# Substitutions in a nanobody directed at a Paenibacillus NTF2 family protein

The starting design is a 126-residue nanobody (VHH) modelled against a strand-rich surface of a nuclear transport factor 2 family protein from Paenibacillus. The structures and binding effects described here are computed, not measured.

Target: MSVYYSQQIDNVERNGKAPYDKITLLVRNQCPQQSNLLVRLTANDAVFAQHLHRLMPTGVPNAEVQLSDIRLIGGKIVVQLFTTISGRHPLDVILRVYNRRGHIIHEWGMLSFTEITG

Starting design: QVQLQESGGGLVQAGGSLRLSCAASERIVSTYAMGWFRQGPGKEREFAAAILRRDGITYYADSVKGRFTISRDNDKNTVYLQMNSLKPDDTAVYYCAALKSFSYEYGEYTPEPAYWGQGTQVTVSS

Backbone model:
Amino acid sequence: MSVYYSQQIDNVERNGKAPYDKITLLVRNQCPQQSNLLVRLTANDAVFAQHLHRLMPTGVPNAEVQLSDIRLIGGKIVVQLFTTISGRHPLDVILRVYNRRGHIIHEWGMLSFTEITG
Amino acid sequence: QVQLQESGGGLVQAGGSLRLSCAASERIVSTYAMGWFRQGPGKEREFAAAILRRDGITYYADSVKGRFTISRDNDKNTVYLQMNSLKPDDTAVYYCAALKSFSYEYGEYTPEPAYWGQGTQVTVSS
């Protein structure tokens, strides 16, 4: 089991409005084994959304999942990825953060995530 | 191992056009957001253009917007920079980069390169 943390998204309200509205997350399994994936979103360390998926092996249909229009709440947001496969580079990830006008403010790849093992 | 190699630089008259290419090893161009940066004489390296992962959304520095076009060919694993209406101020070493992240907020670009090419010289004569 491997755990990956995104960079913190600072969505603290300013003038009564949080600056970011939603995220889109694409996760692709790069391993020959299928994997279970838990996506967890926290705001100020409190969980506000969870998504569970099975990713088929790389090269097989359903080896990736796209989670669109995940709405954010106010606070300091972290996206956590839990996978049942460990090893060298088991996932590929695209995380996009959108403002309230629908513009992409951040695009982060897997290299921007921090791995926590053991 | 990730390798990025620029080509297509050279000497061109002001008002002219030039197309740079960045050939990548492996599947870099289809996996990463890609960017072009430039460093003029006595200046710091600066952002010029970026193309985001998959859907090809592009961003340009104000100094090149409307004149430069970034594009990519995933099958050839190559990124291009088409430069039109060139000015002497465009004289620089141009670098291709694979980006681990890209941010645009409040009119500011914050690209975060992971891998760099070696650079290609562009010289624009008056």
């Amino acid at each position: 089991m491997s755990v990956y943390y995104s960079q913190q998204i600072d969505n603290v309200e300013r003038n009564g409005k949080a600056p970011y509205d939603k995220i889109t997350l694409l996760v692709r399994n790069q391993c020959p084994q299928q994997s279970n994936l838990l996506v967890r979103l926290t705001a100020n360390d409190a969980v506000f959304a969870q998504h569970l998926h099975r990713l088929m092996p790389t090269g097989v249909p359903n080896a990736e999942v796209q989670l669109s229009d995940i709405r954010l709440i106010g606070g300091k947001i972290v996206v956590q990825l839990f996978t049942t496969i460990s090893g060298r580079h088991p996932l590929d990830v695209i995380l996009r953060v959108y403002n309230r006008r629908g513009h992409i403010i951040h695009e982060w790849g897997m290299l921007s995530f921090t791995e926590i093992t053991g | 191992q990730v390798q990025l190699q620029e080509s297509g630089g050279g000497l061109v008259q002001a008002g002219g056009s030039l197309r740079l290419s960045c050939a990548a090893s492996e599947r870099i161009v289809s996996t990463y957001a890609m960017g072009w940066f430039r460093q003029g004489p006595g200046k710091e390296r600066e952002f010029a253009a970026a193309i985001l992962r998959r859907d090809g959304i592009t961003y340009y520095a104000d100094s090149v917007k409307g004149r430069f076009t970034i594009s990519r060919d995933n099958d050839k694993n190559t990124v291009y920079l088409q430069m039109n209406s060139l000015k002497p101020d465009d004289t620089a070493v141009y670098y291709c980069a694979a980006l681990k992240s890209f941010s645009y907020e409040y009119g500011e670009y914050t690209p975060e390169p992971a891998y760099w090419g070696q650079g290609t010289q562009v010289t624009v004569s008056s």

Numbering is sequential along each chain. The binder's CDR3 (Lys100 to Glu105) runs alongside target Ile105 to Gly109, forming backbone hydrogen bonds. Its CDR2 lies over target Leu26 and Ile94 and forms salt bridges with target Glu64, Arg96 and Glu107. Binder Tyr32 and Tyr115 rest against target Leu111. Each mutant is compared with the template, the best design so far. Substitutions are always in the binder.

## 1. Leu52 to Glu and Arg54 to Lys

This CDR2 pair is expected to hurt binding severely, and the mutant cannot be placed reliably. Leu52 contacts target Ile104 and Glu107, so glutamate may bring like charges together. Lysine may also reproduce Arg54's salt bridge with target Glu64 poorly, but the effects cannot be separated.

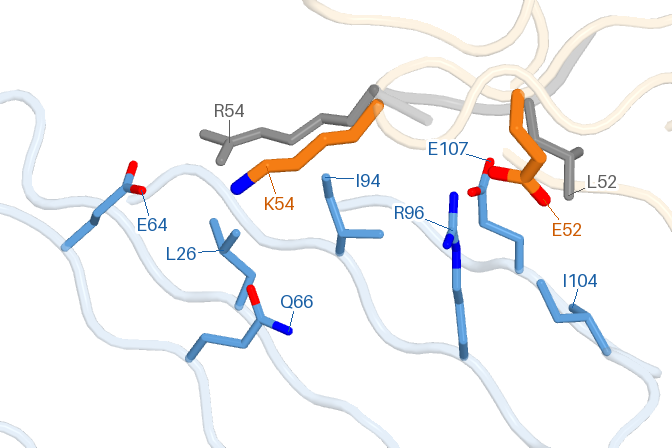
Leu52 to Glu and Arg54 to Lys, overlaid on the template's pose near target Glu64, Ile104 and Glu107, with old side chains gray, new ones orange and target residues blue. The close-ups each come from a single predicted structure, whose polar contacts are dashed; the text follows the consensus of the predictions, so the two can differ.

## 2. Arg54 to Lys and Glu105 to Phe

Together these are expected to hurt greatly, leaving no dependable pose. Phenylalanine cannot make Glu105's hydrogen bond to target Tyr20. Lys54 is common to both mutants so far, which casts suspicion on it without isolating it.

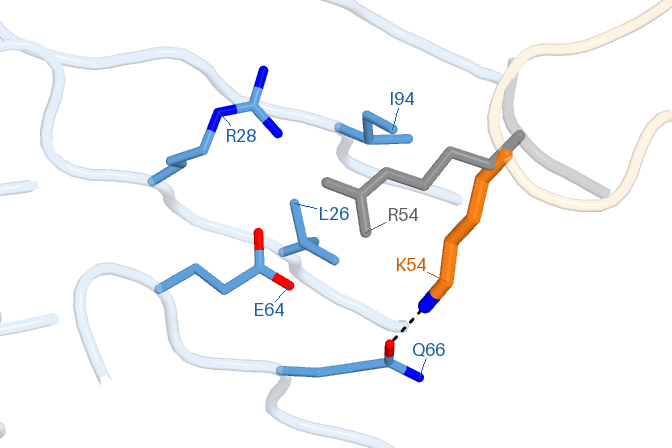
Arg54 to Lys near target Leu26, Arg28, Glu64 and Ile94.

## 3. Ser103 to Phe

This CDR3 substitution is expected to hurt badly, and the binding mode becomes uncertain. Ser103 sits against target His106 and hydrogen-bonds to it. Phenylalanine lacks the hydroxyl and probably crowds the adjoining strand.

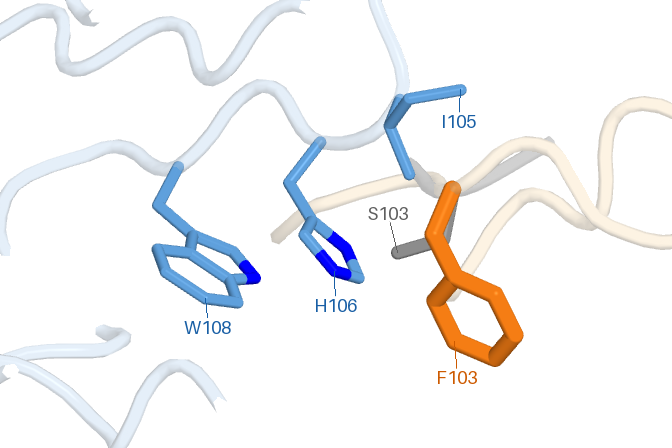
Ser103 to Phe near target Ile105, His106 and Trp108.

## 4. Tyr104 to Arg

Arginine at this CDR3 position is expected to help greatly, and the mutant becomes the template. The backbone hydrogen bond with target Ile105 persists. Elsewhere, binder Arg53 moves from target Glu107 to a salt bridge with Asp92 and a hydrogen bond to the Val93 backbone, while binder Lys100 loses its bond to target Ser112. These shifts do not clearly explain the gain.

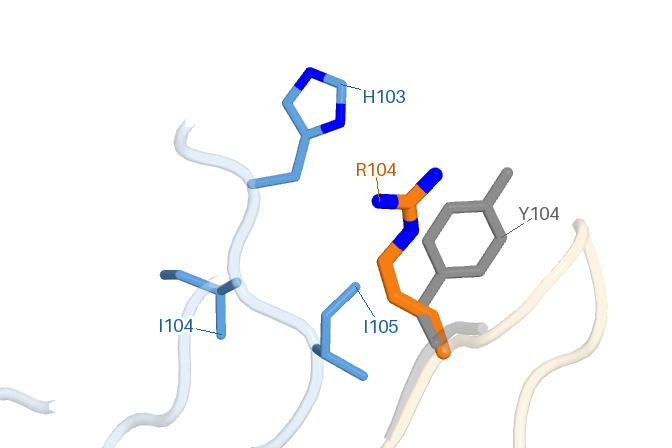
Tyr104 to Arg near target His103, Ile104 and Ile105.

## 5. Ala33 to Arg

This CDR1 substitution is expected to help and joins Arg104 in the template. Alanine only grazes target Glu107, whereas arginine lies against it and forms a salt bridge. Supplying the charge partner that Arg53 no longer provides probably outweighs the lost contacts of binder Arg53 with target Val93 and binder Tyr115 with target Leu111.

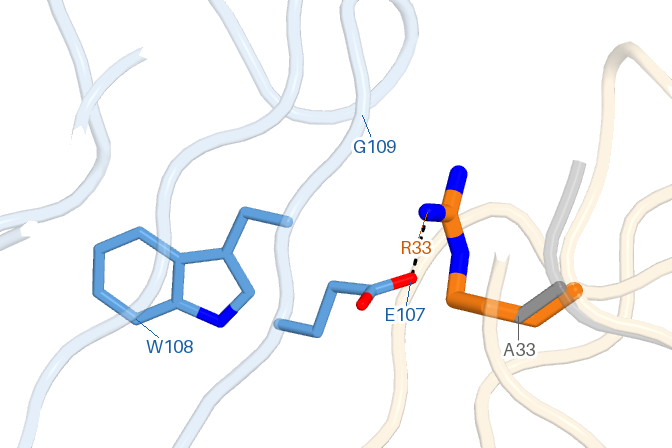
Ala33 to Arg near target Glu107, Trp108 and Gly109.

## 6. Arg54 to Glu

The charge reversal is expected to make little difference, so the template stands. Arg54 pairs with target Glu64 but lies near the like-charged Arg28. Glutamate pairs with Arg28 instead, keeping contact with target Ile94 though not Leu26. One salt bridge apparently replaces the other.

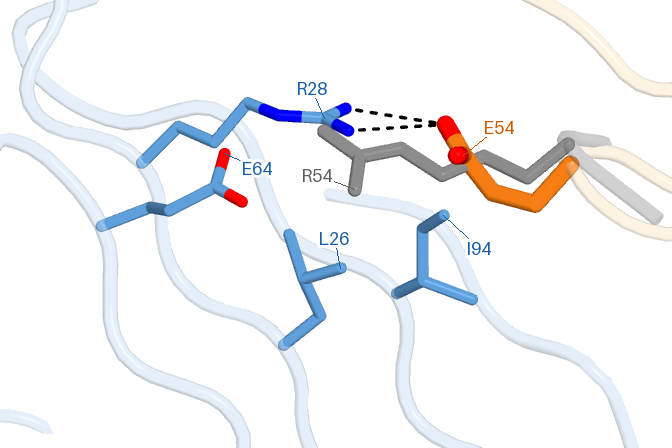
Arg54 to Glu near target Leu26, Arg28, Glu64 and Ile94.

## 7. Arg33 to Leu

Leucine is expected to hurt. It still touches target Glu107 but cannot form the salt bridge, suggesting that charge matters more here than contact alone. A new hydrogen bond from binder Arg104 to the target Ile104 backbone does not compensate.

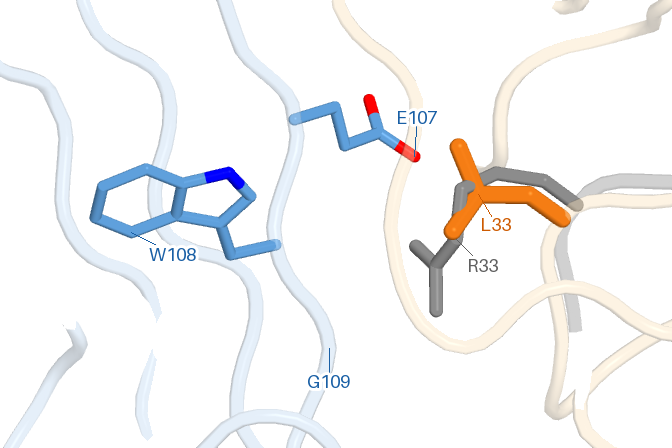
Arg33 to Leu near target Glu107, Trp108 and Gly109.

## 8. Asp55 to Asn

This conservative CDR2 change is expected to hurt severely, with no reliable placement on the target. Asparagine keeps aspartate's shape but loses its charge, which points to the salt bridge with target Arg96 as an anchor.

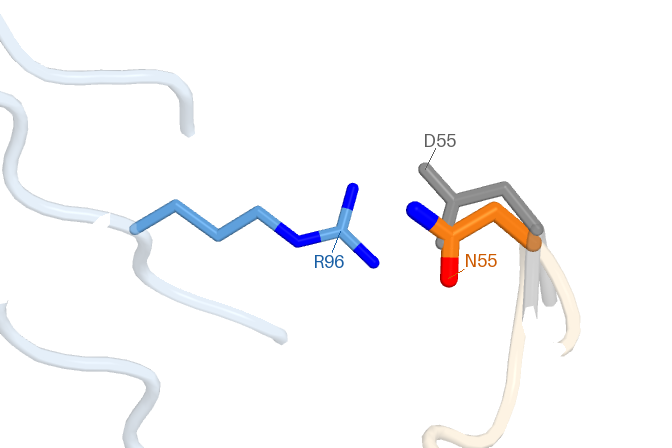
Asp55 to Asn beside target Arg96.

## 9. Arg53 to Phe

Phenylalanine is expected to hurt. The backbone hydrogen bonds to target Arg96 and Glu107 survive, but the Asp92 salt bridge does not. The ring settles on target Leu26 and Ile94, and binder Arg54 loses contact with both, suggesting that it displaces its neighbour.

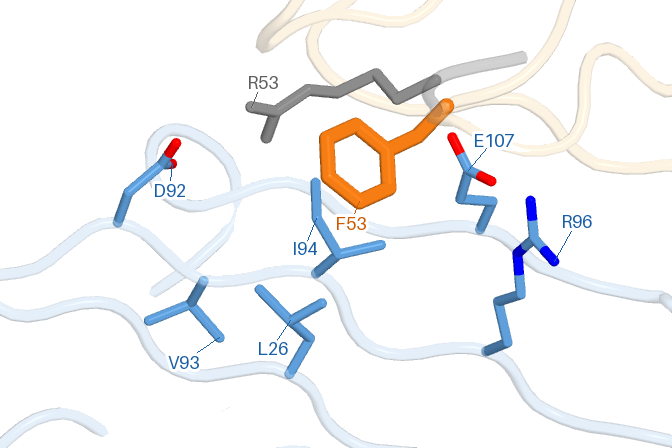
Arg53 to Phe near target Leu26, Asp92, Ile94, Arg96 and Glu107.

## 10. Arg54 to His

Histidine here is expected to hurt. It only brushes target Leu26, Gln66 and Ile94. Unlike arginine or glutamate, it forms no salt bridge, plausibly because it is mostly uncharged and less flexible.

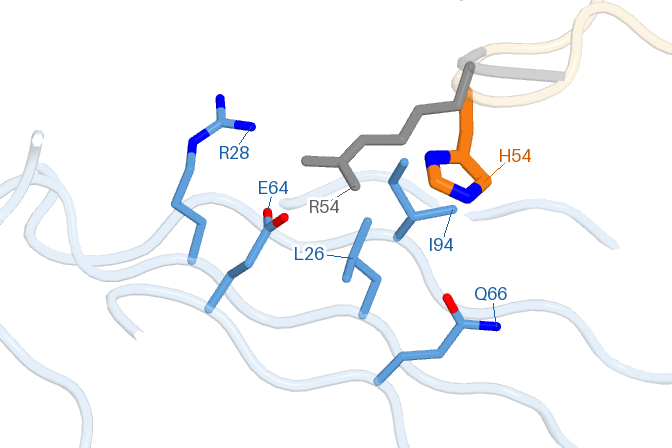
Arg54 to His near target Leu26, Arg28, Glu64, Gln66 and Ile94.

## 11. Arg53 to Ile and Arg54 to Gly

The double substitution is expected to hurt greatly and yields no trustworthy pose. Neither new residue can maintain the salt bridges to target Asp92 and Glu64. Glycine also removes a side chain from target Leu26 and Ile94 and may loosen CDR2, though the individual costs are unknown.

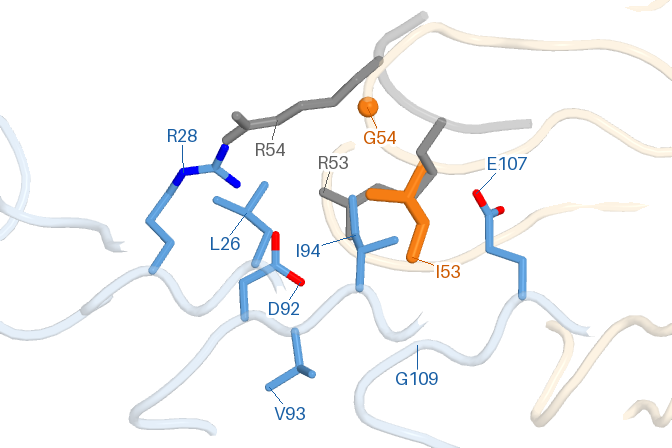
Arg53 to Ile and Arg54 to Gly near target Leu26, Arg28, Asp92 and Ile94.

## 12. Arg33 to Gln

Glutamine is expected to hurt substantially. It touches target Glu107 and hydrogen-bonds to its backbone, but the salt bridge is gone. CDR2 also appears disturbed: binder Arg53 loses its bond to target Arg96, and binder Arg54 leaves target Leu26 and Glu64 for Gln66, close to the like-charged Arg96.

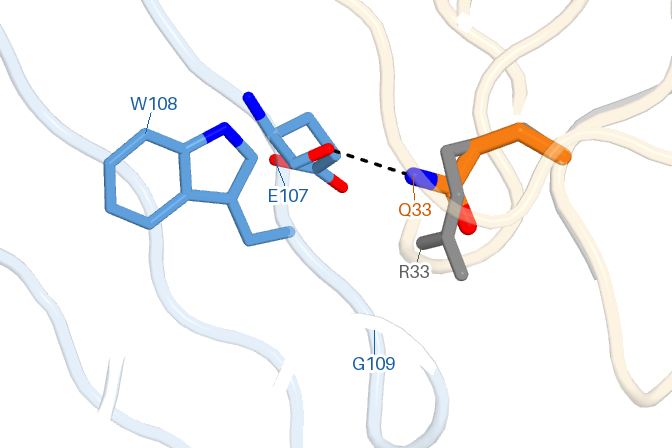
Arg33 to Gln near target Glu107, Trp108 and Gly109.

## 13. Tyr32 to Leu and Lys100 to Ser

These CDR1 and CDR3 changes are together expected to hurt greatly. Tyr32 rests on target Leu111, whereas leucine makes no consistent target contact. Ser100 retains the Leu111 contact and the backbone bond with target Gly109. Losing the aromatic ring is a plausible cause, but serine may contribute.

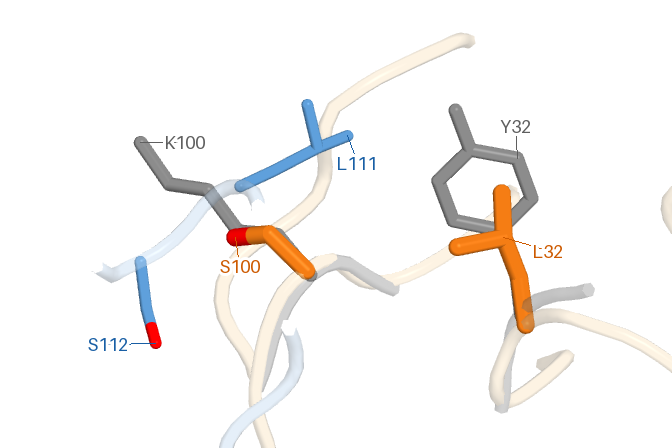
Tyr32 to Leu and Lys100 to Ser near target Leu111 and Ser112.

## 14. Lys100 to Phe

Phenylalanine is expected to hurt severely. It still meets target Leu111, but the backbone hydrogen bond with target Gly109 disappears. The rigid ring may push this end of CDR3 away from the target strand.

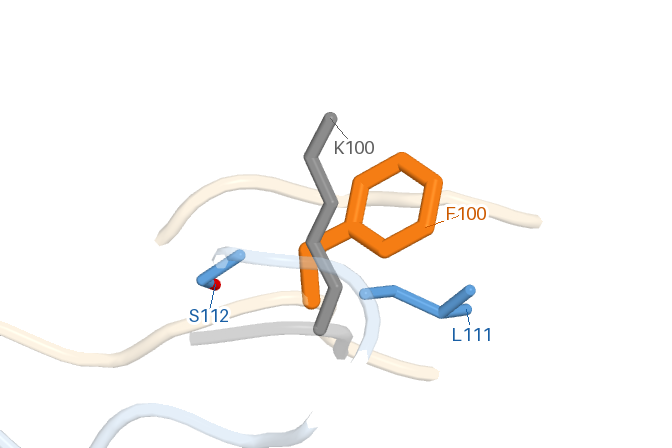
Lys100 to Phe near target Leu111 and Ser112.

## 15. Ser101 to Tyr

The larger CDR3 residue is expected to hurt. Tyrosine touches target Trp108, as serine does, but neighbouring binder Lys100 loses both its Gly109 backbone bond and its Leu111 contact. Added bulk again seems to disrupt strand pairing.

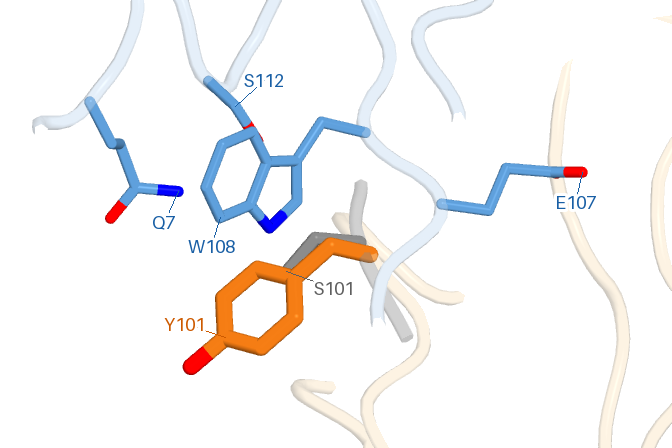
Ser101 to Tyr near target Gln7, Glu107, Trp108 and Ser112.

## 16. Arg53 to Ala and Glu105 to Ile

This pair is expected to help, and both substitutions are kept. Ala53 preserves the contact with target Ile94 and the backbone bonds to Arg96 and Glu107. It gives up the Asp92 salt bridge but removes a positive charge near target Arg28. Binder Ile105 loses the hydrogen bond to target Tyr20 and only grazes target Ile105 and His106, while binder Tyr115 regains target Leu111. Relief of repulsion may contribute, but neither substitution can be credited alone.

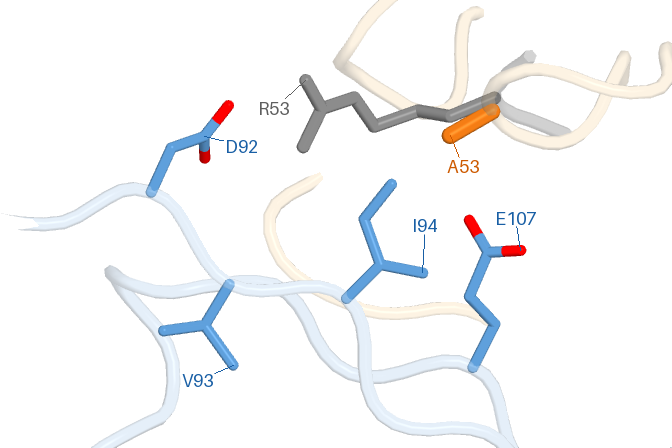
Arg53 to Ala near target Asp92, Val93, Ile94 and Glu107.

## Final design and target preferences

Mutant 16 is the best design overall, combining Ala33 to Arg, Arg53 to Ala, Tyr104 to Arg and Glu105 to Ile. Its interface is modelled with confidence, and it is predicted to bind far better than the starting design.

Final design: QVQLQESGGGLVQAGGSLRLSCAASERIVSTYRMGWFRQGPGKEREFAAAILARDGITYYADSVKGRFTISRDNDKNTVYLQMNSLKPDDTAVYYCAALKSFSRIYGEYTPEPAYWGQGTQVTVSS

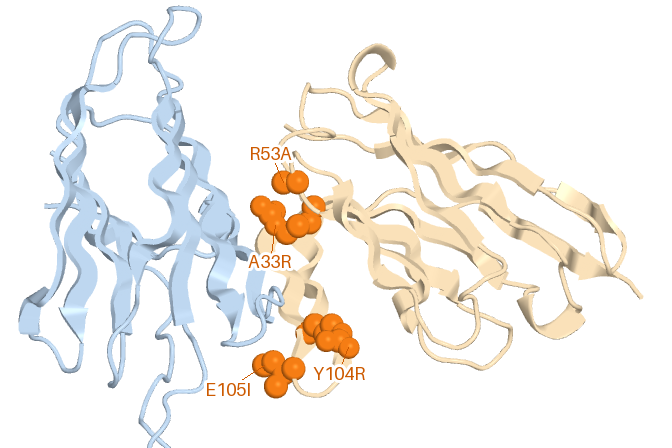
The final complex, with the target pale blue, the binder pale orange and side chains that differ from the start shown as orange spheres.

The predictions favor a CDR3 whose backbone pairs with target Ile105, Glu107 and Gly109 through binder residues 104, 102 and 100. Along this stretch, they favor lysine at 100, small serines at 101 and 103, and arginine at 104, although the reason for the last is unclear.

Around that pairing, they favor complementary charges: binder Arg33 against target Glu107, binder Asp55 against target Arg96, and arginine or glutamate at 54 to engage target Glu64 or Arg28, respectively. Position 53 keeps its backbone bonds with only alanine. Binder Leu52 beside target Glu107 and Tyr32 on target Leu111 appear worth retaining, though neither is changed alone.

The predictions disfavor introducing aromatic bulk at binder positions 53, 100, 101 or 103, and placing uncharged residues at 33, 54 or 55.